Target, UPF0235 protein DRN01_01030 from Thermoplasmata (possibly one domain of it): MTNVDDSIGESMEGVTLKIHVSTNSKKNLFPAGYDEWRKSIEIHVTQPPQDNKANKEIIQIISNFFNTKTENVKIISGKSSREKRIMVLSMSKKEVIDKLRGAFDELQ
Binder, a 116-residue nanobody, as the starting parent sequence: QVQLQESGGGLVQAGGSLRLSCVASGRTISRLLTVWFRQAPGKERKFVAAIDNKETTYAESVKGRFTISRDNAKNTVHLQMNSLKPEDTAVYYCHSLDFETEKFYWGKGTQVTVSS

Co-folded model of the target and the binder:
């Protein structure tokens, strides 16, 4: 069982996620794994890091995964860093953990 | 224990400016993610702006008009609101999250009313 709970913060309006980004990947994948050292959820994106291309792709991937609008997904920290904090509005911590664990179960 | 106190709300004409303050006690605000939300009557709370370390994030509806900043010496986060519009009328809430303790803190809110 991954210890994904350590990467997730909870507020009354949603949750925050700590993620680690790999750019220039062969395919998009979220979650792509869990990094116990960084306590971060891995995401792979195909876009390069320049000109916010990766950041826009991250928002789209995460909003699709949680089945929510892109306006509900904000990069609140680390916009120019591979370590980012993402706020996902209008979701509870339990909902987020359940979806992530389901996705981790589908990885090999 | 952390306490948050908002201030600086009031009544202002459209086009005017207000500066909101969120003062923290019990913990250093520089170690917290601080977020402003607002809630208009009968509506859900909506994100306005956030500051984490020196990075800032804004809702599209306020970008270019609002500025979030932090004064570590006074343990205070400010929201400078310029070019105010009637649709900015809401109760504004300061919310802080401590990632180390996974605790959040919520102020009682300050009313902002923008008249035409």
């Amino acid at each position: 069982m991954t210890n994904v709970d350590d990467s997730i913060g909870e507020s009354m309006e949603g949750v925050t996620l700590k993620i680690h980004v790999s750019t220039n990947s062969k395919k998009n994948l979220f979650p792509a794994g869990y990094d116990e050292w960084r306590k971060s959820i891995e995401i792979h994106v195909t876009q390069p890091p320049q000109d916010n291309k990766a950041n826009k792709e991250i928002i789209q991937i995460i909003s699709n995964f949680f089945n929510t609008k892109t306006e509900n997904v904000k990069i609140i920290s680390g916009k120019s860093s591979r370590e980012k904090r993402i706020m996902v509005l209008s979701m509870s911590k339990k909902e987020v953990i359940d979806k992530l664990r389901g996705a981790f179960d589908e990885l090999q | 224990q952390v306490q948050l106190q908002e201030s600086g709300g009031g009544l202002v004409q459209a086009g005017g400016s207000l500066r909101l303050s969120c003062v923290a006690s019990g913990r250093t605000i520089s170690r917290l993610l601080t977020v402003w939300f607002r809630q208009a009557p009968g509506k859900e709370r909506k994100f306005v702006a956030a500051i984490d370390n020196k990075e800032t994030t804004y809702a599209e509806s306020v970008k270019g008009r609002f500025t979030i900043s932090r004064d570590n010496a006074k343990n205070t986060v400010h929201l400078q609101m310029n070019s105010l519009k009637p649709e900015d009328t809401a109760v504004y809430y300061c919310h802080s999250l401590d990632f180390e303790t996974e605790k959040f803190y919520w102020g009682k809110g300050t009313q902002v009313t923008v008249s035409s």

Residues are numbered straight along each chain, not by an antibody scheme. Computation, not laboratory measurement, supplies every structure and every ranking below.

The site on the target is mostly β-strand. One strand region runs from Ile8 to Ser11 and continues through Thr16 and Lys18; a second covers Lys74 to Ser77; a third contributes Arg85, Met87 and Leu89. Loops add Met12, Glu13 and Gly78 to Ser80, and Asp6 sits in a helix. The surface is therefore mixed: nonpolar patches around Ile76, Met87 and Leu89 lie among charged residues of both signs.

In the starting model, the binder's CDR2 works along the second strand and its loop. Asp52 hydrogen-bonds to target Ser77, Glu55 to Ser77 and to the backbone of Gly78 and Lys79. CDR1 places Leu33 against Ile76. From CDR3, Phe99 rests on Thr16 and Arg85, while His95 and Phe104 rest on Ser11. Three framework residues also take part: Phe37 lies against Glu13 and Leu89, Arg45 forms a salt bridge with Glu13, and Phe47 covers Lys74.

Each variant below is compared with the parent sequence, meaning the best design so far. Try to answer each question before reading on.

## Variant 1: Thr57→Leu

Q: Thr57 sits in the binder's CDR2. What does the mutation Thr57→Leu do?

A: It ranks worse, and the parent sequence stays as it is. In the parent, the Thr57 side chain hydrogen-bonds to the backbone of target Ile75 and to Lys79. The model finds no reliable placement for the variant, so its new contacts cannot be read. A likely reason is that leucine's side chain cannot form hydrogen bonds.

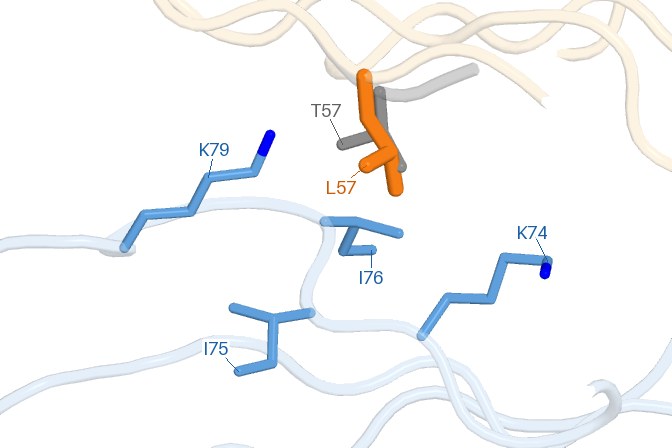
Close-up of Thr57→Leu, with the old side chain gray, the new one orange, and target residues Lys74, Ile75, Ile76 and Lys79 blue. In every panel, a dashed line is a polar contact in that particular model; the discussion ignores those that don't recur across predictions.

## Variant 2: Thr56→Asp

Q: One position earlier in CDR2, Thr56→Asp introduces a negative charge. Does the design gain?

A: No, this is a predicted loss, and the mutation is dropped. Thr56 meets the target through its own backbone, which hydrogen-bonds to Lys79. Once again the variant's modelled placement is too uncertain to interpret. Since a backbone bond need not depend on the side chain, the contacts do not explain the result.

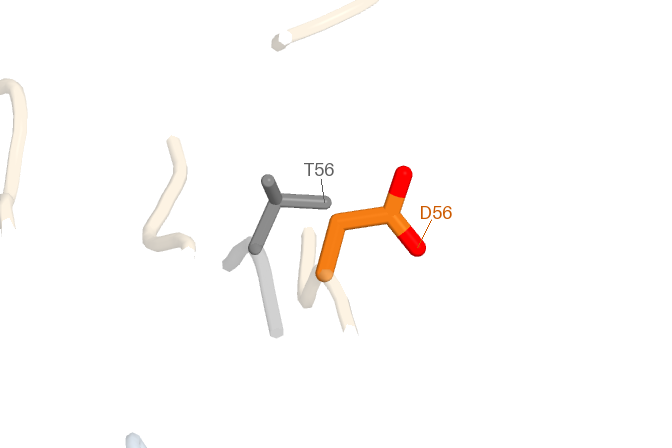
Close-up of Thr56→Asp; no target residue is close enough to be drawn.

## Variant 3: Val35→Gly

Q: Val35 belongs to CDR1. What follows from Val35→Gly, which removes the side chain altogether?

A: The variant ranks worse than the parent sequence, which is kept. Val35 makes only marginal contact with target Met87, and the model offers no dependable position for the glycine. Losing a nonpolar side chain near a nonpolar methionine may contribute, though so slight a contact explains little by itself.

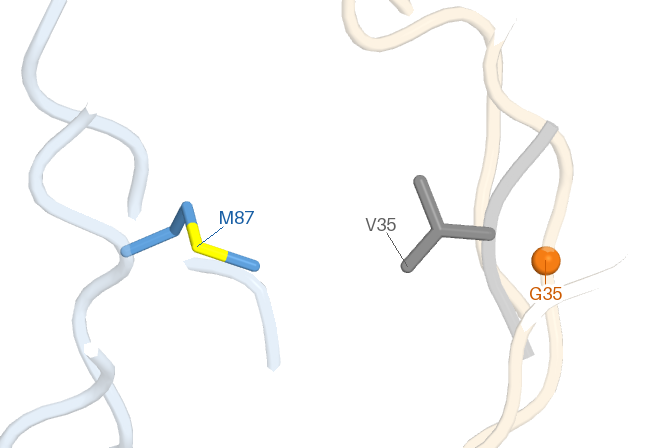
Close-up of Val35→Gly, with target residue Met87.

## Variant 4: Thr57→Asp

Q: Back at position 57, the mutation is now Thr57→Asp, which is polar where leucine was not. Does that make the difference?

A: It does not: the variant ranks worse, and threonine stays. The parent's hydrogen bonds to the Ile75 backbone and to Lys79 are again the contacts at stake, and again the variant has no trustworthy placement. Aspartate is polar, and its charge is opposite to that of Lys79, so neither polarity nor charge attraction explains this loss.

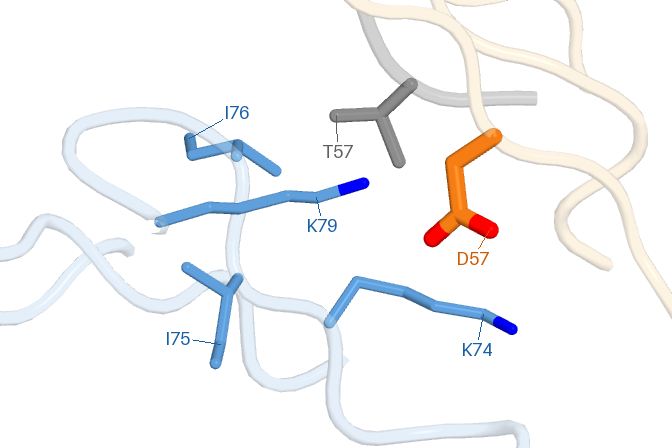
Close-up of Thr57→Asp, with target residues Lys74, Ile75, Ile76 and Lys79.

## Variant 5: Phe99→Tyr

Q: Phe99 is in CDR3. What does adding a hydroxyl group, through Phe99→Tyr, achieve?

A: The ranking is about level, so the parent sequence does not change. Phe99 lies against target Thr16 and Arg85; Tyr99 keeps Arg85 but loses Thr16. Elsewhere, the binder's Phe104 picks up Gly9. The near-tie is plausible because both side chains are large and aromatic.

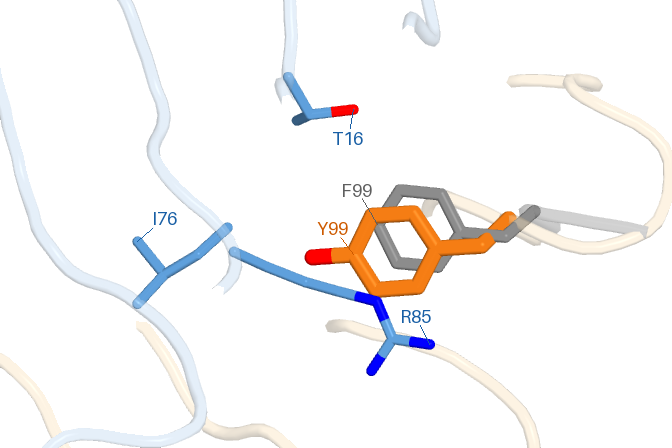
Close-up of Phe99→Tyr, with target residues Thr16, Ile76 and Arg85.

## Variant 6: Leu97→Asp

Q: Also in CDR3, Leu97→Asp swaps a nonpolar side chain for a charged one. Is it tolerated?

A: The model predicts a loss, and leucine is retained. In this parent sequence, Leu97 has only a light contact with target Thr16, and Asp97 cannot be placed with confidence. The charge may suit this spot poorly, but the parent's slight contact is thin evidence.

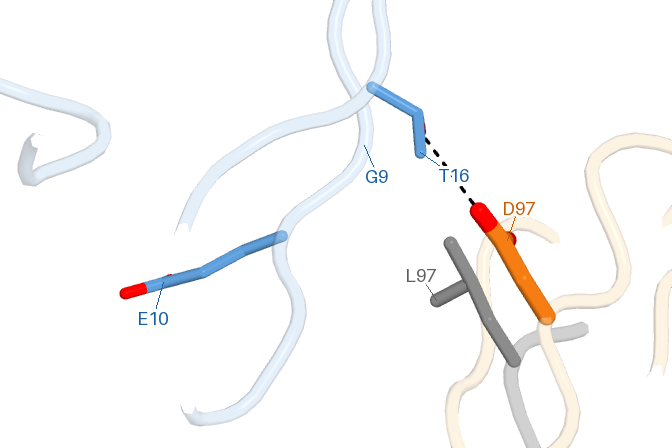
Close-up of Leu97→Asp, with target residues Gly9, Glu10 and Thr16.

## Variant 7: Phe99→Ser

Q: Position 99 returns with Phe99→Ser, which trades a large aromatic ring for a small polar side chain. What happens?

A: The variant ranks better, so Ser99 enters the parent sequence. Locally, contact shrinks: the packing on Thr16 goes, and only a faint touch on Arg85 remains. Other binder residues gain, with Phe37 reaching Met87, Ala50 reaching Ile76 and Leu97 reaching Arg85. Perhaps the smaller side chain leaves its neighbours room to settle closer.

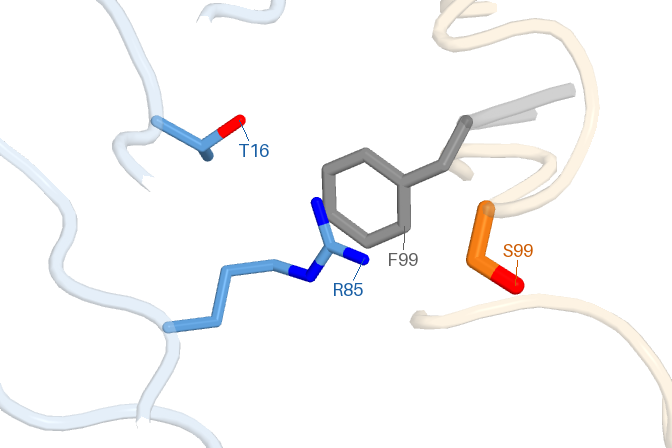
Close-up of Phe99→Ser, with target residues Thr16 and Arg85.

## Variant 8: Leu33→Ile

Q: With Ser99 in place, CDR1 receives Leu33→Ile, a change of shape at equal size. Does so small a mutation matter?

A: Yes, there is a predicted gain, and Ile33 joins the parent sequence. The residue lies against target Ile76 both before and after. The differences are elsewhere: the Ser99 backbone now hydrogen-bonds to Arg85 and Phe104 reaches Met87, while Leu97 gives up Arg85. Those shifts may account for the gain, since size and polarity barely change at position 33.

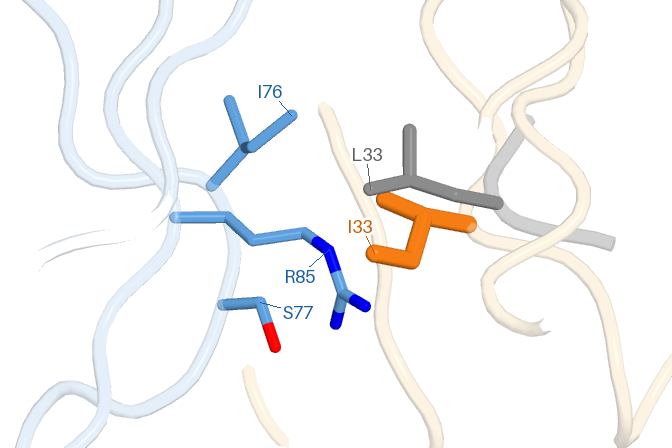
Close-up of Leu33→Ile, with target residues Ile76, Ser77 and Arg85.

## Variant 9: Ser99→Ala

Q: What if the serine in CDR3 loses its hydroxyl, through Ser99→Ala?

A: Almost nothing changes in the ranking, and Ser99 remains. The hydrogen bond to target Arg85 comes from the binder's backbone at position 99, and it is present with either residue. That probably explains the tie: the serine hydroxyl is not what holds Arg85.

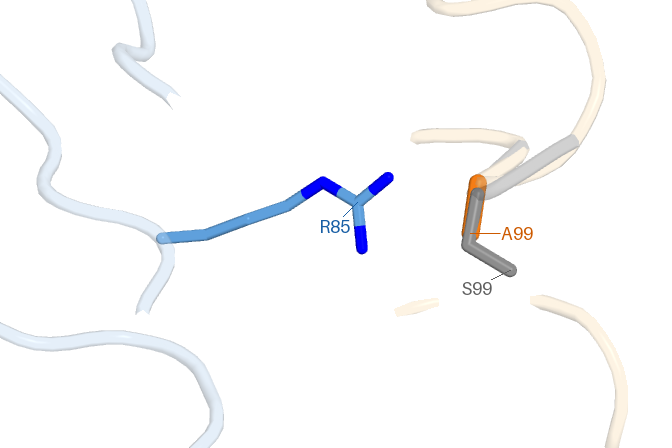
Close-up of Ser99→Ala, with target residue Arg85.

## Variant 10: Ser99→Lys

Q: Ser99→Lys puts a long, positively charged side chain at the same position. Does it help or hurt?

A: It ranks better, and Lys99 is carried forward. The backbone hydrogen bond to target Arg85 survives, and the new side chain also lies along Arg85. Ile33 gains contact with Ser77. Two positive charges side by side would not be expected to attract, so the benefit more likely comes from the extra contact made by lysine's long carbon chain.

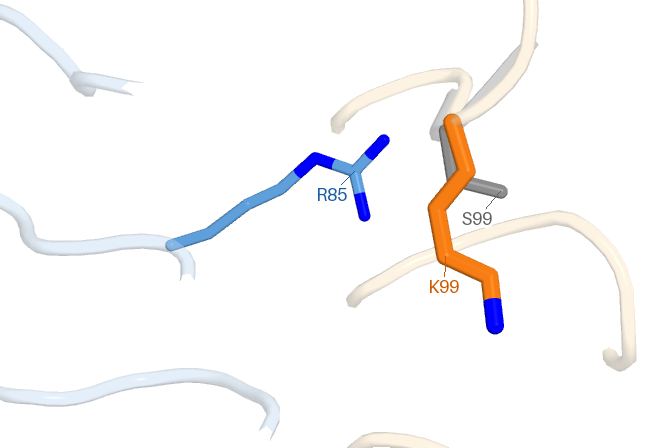
Close-up of Ser99→Lys, with target residue Arg85.

## Variant 11: His95→Lys

Q: The parent sequence now holds Ile33 and Lys99. What does His95→Lys, at the start of CDR3, do to it?

A: This is another predicted gain, and Lys95 is kept. His95 only grazes target Ser11 and Glu13, whereas Lys95 packs against Glu13 and forms a salt bridge with it. Opposite charges offer a straightforward likely reason. Glu13 already pairs with the binder's Arg45, so it now has two positive partners.

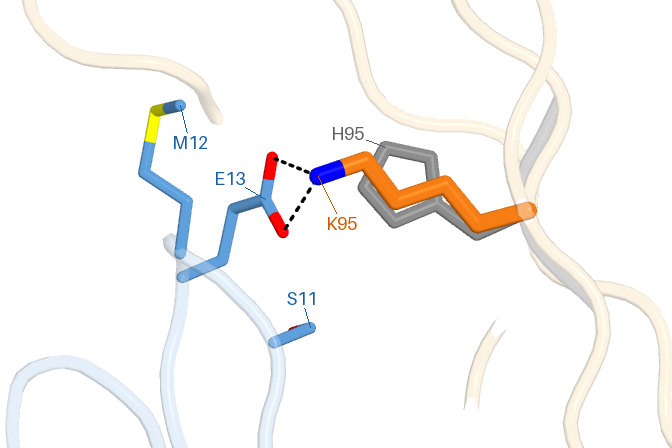
Close-up of His95→Lys, with target residues Ser11, Met12 and Glu13.

## Variant 12: Leu97→Ile

Q: Leu97→Ile keeps both the size and the nonpolar character of this CDR3 residue. Is the swap neutral?

A: It is not; the variant ranks worse, and Leu97 stays. Leucine packs on target Thr16, while isoleucine only skims Thr16, Ile76 and Met87. Polarity cannot be the cause here, so the different branching of the side chain is the likelier one.

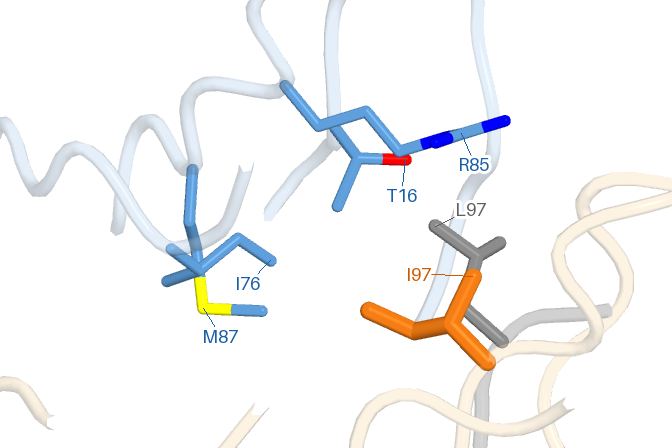
Close-up of Leu97→Ile, with target residues Thr16, Ile76, Arg85 and Met87.

## Variant 13: Phe104→Ser

Q: Near the end of CDR3, Phe104→Ser removes an aromatic ring. How does the design respond?

A: It ranks far worse, and the mutation is rejected. Phe104 spans target residues Gly9, Glu10, Ser11, Thr16 and Met87; Ser104 holds none of them steadily. Ile33 also loses Arg85, Lys95 its packing on Glu13, and Glu102 its packing on Lys18. New contacts from Phe47 to Leu89 and from Thr57 to Lys74 do not make up for this. Serine is probably too small to cover the same surface.

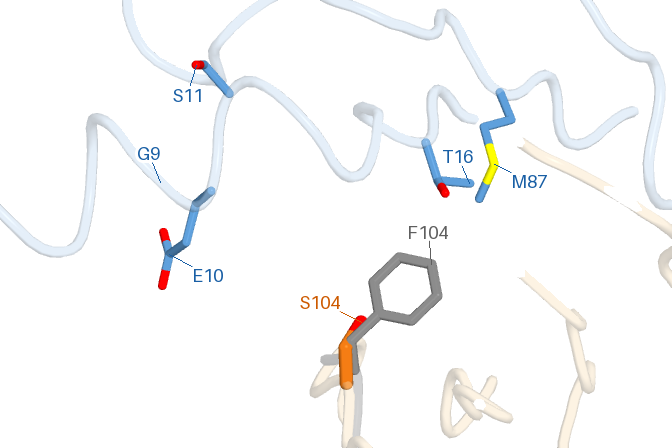
Close-up of Phe104→Ser, with target residues Gly9, Glu10, Ser11, Thr16 and Met87.

## Variant 14: Leu97→Asn

Q: Leu97→Asn brings a polar but uncharged side chain to position 97. Can the site accept it?

A: The predicted loss is large, and the parent sequence is unchanged. Leucine's packing on target Thr16 gives way to faint touches on Thr16 and Arg85. Replacing a nonpolar side chain with a polar amide probably weakens the fit.

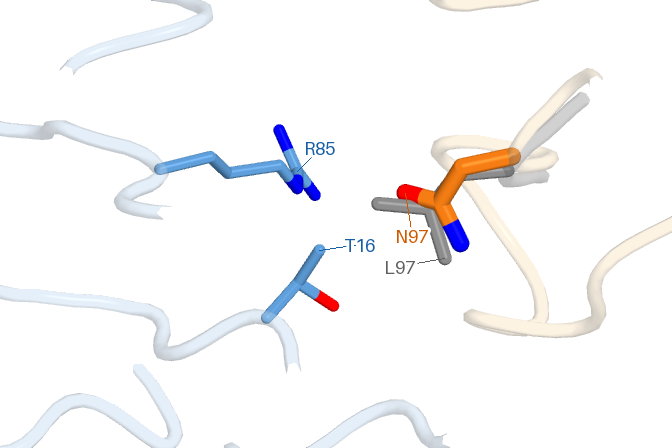
Close-up of Leu97→Asn, with target residues Thr16 and Arg85.

## Variant 15: Glu55→Asp

Q: In CDR2, Glu55→Asp keeps the negative charge on a shorter side chain. Does the length matter?

A: Hardly, since the two designs rank about the same, and Glu55 stays. Both side chains hydrogen-bond to the backbone of target Gly78 and Lys79. Packing moves from Gly78 to Lys79, and Phe104 loses Met87. The shared acidic group is a reasonable explanation for the tie.

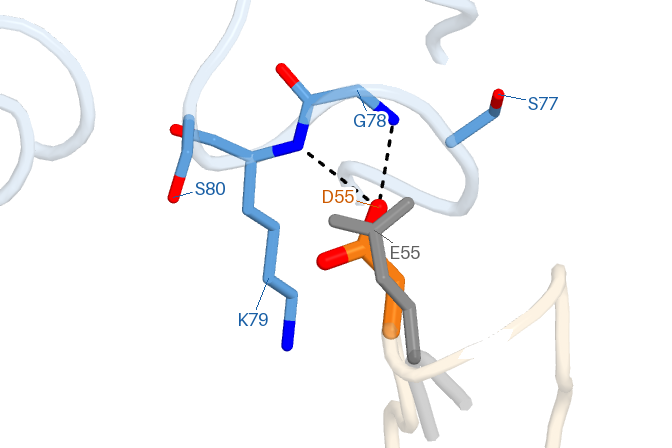
Close-up of Glu55→Asp, with target residues Ser77, Gly78, Lys79 and Ser80.

## Variant 16: Thr56→Asp

Q: Thr56→Asp comes round again, this time on a parent sequence with Ile33, Lys95 and Lys99. Is the answer the same as before?

A: This time the ranking is level, and Thr56 is kept. The backbone hydrogen bond to target Lys79 is present with either residue, which fits a side chain of little consequence. Why the same mutation ranks worse on the starting sequence is not clear from the contacts.

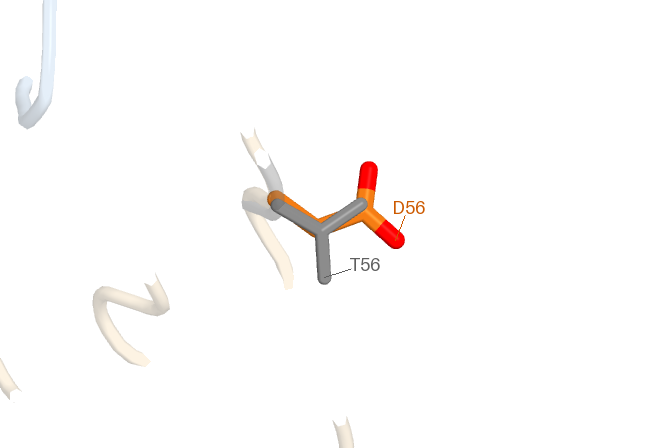
Close-up of Thr56→Asp on the later parent sequence; no target residue is close enough to be drawn.

## Variant 17: Lys99→Phe

Q: Lys99→Phe restores the original aromatic residue in CDR3, now among changed neighbours. How does it fare?

A: It ranks far worse, and Lys99 stays. Phe99 still packs on target Arg85, but the backbone hydrogen bond to Arg85 is gone. Ile33 also loses Ser77 and Glu102 loses Lys18, while Phe47 gains Leu89. The bulky, rigid ring may fit less well here than lysine's flexible chain.

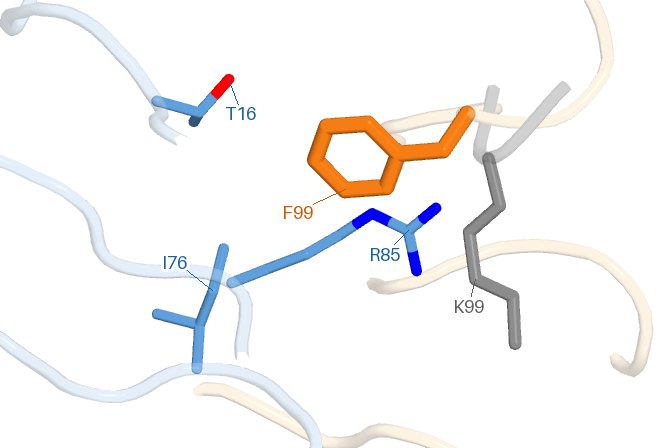
Close-up of Lys99→Phe, with target residues Thr16, Ile76 and Arg85.

## The design that stands, and what this target wants

The best design is the parent sequence carrying Ile33, Lys95 and Lys99, and it ranks far better than the start: QVQLQESGGGLVQAGGSLRLSCVASGRTISRLITVWFRQAPGKERKFVAAIDNKETTYAESVKGRFTISRDNAKNTVHLQMNSLKPEDTAVYYCKSLDKETEKFYWGKGTQVTVSS

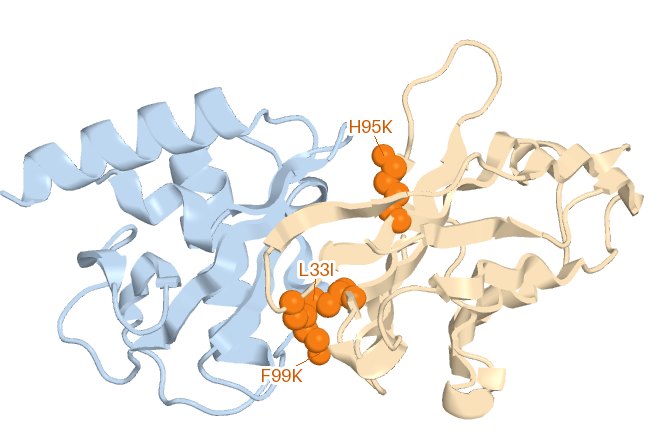
The whole final complex, target pale blue and binder pale orange, with the side chains that differ from the start as orange spheres.

The predictions favor a nonpolar core bordered by well-matched polar contacts. Position 104 wants a large aromatic side chain across Gly9 to Ser11, Thr16 and Met87; serine there is costly. Position 97 wants leucine specifically, as aspartate, asparagine and even isoleucine all rank worse. At position 33, isoleucine ranks above leucine against Ile76, though the contacts that change lie mostly elsewhere.

Charge helps where it has a partner. Lysine at 95 suits Glu13, alongside Arg45. An acidic residue at 55, whether glutamate or aspartate, suits the exposed backbone of Gly78 and Lys79. Position 57 favors threonine over both leucine and aspartate.

At position 99, lysine ranks best, serine and alanine are about equal, and aromatic residues are best avoided. The backbone bond to Arg85 accompanies the better designs but does not settle the order alone. Position 56 remains uncertain, because aspartate ranks worse on one parent sequence and level on another. Glycine at 35 is disfavored on the starting sequence, the only one where it is tried. Phe37, Arg45, Phe47, Ala50, Asp52 and Glu102 also touch the target in the final model, but no variant tests them, so their importance is only suggested by their contacts.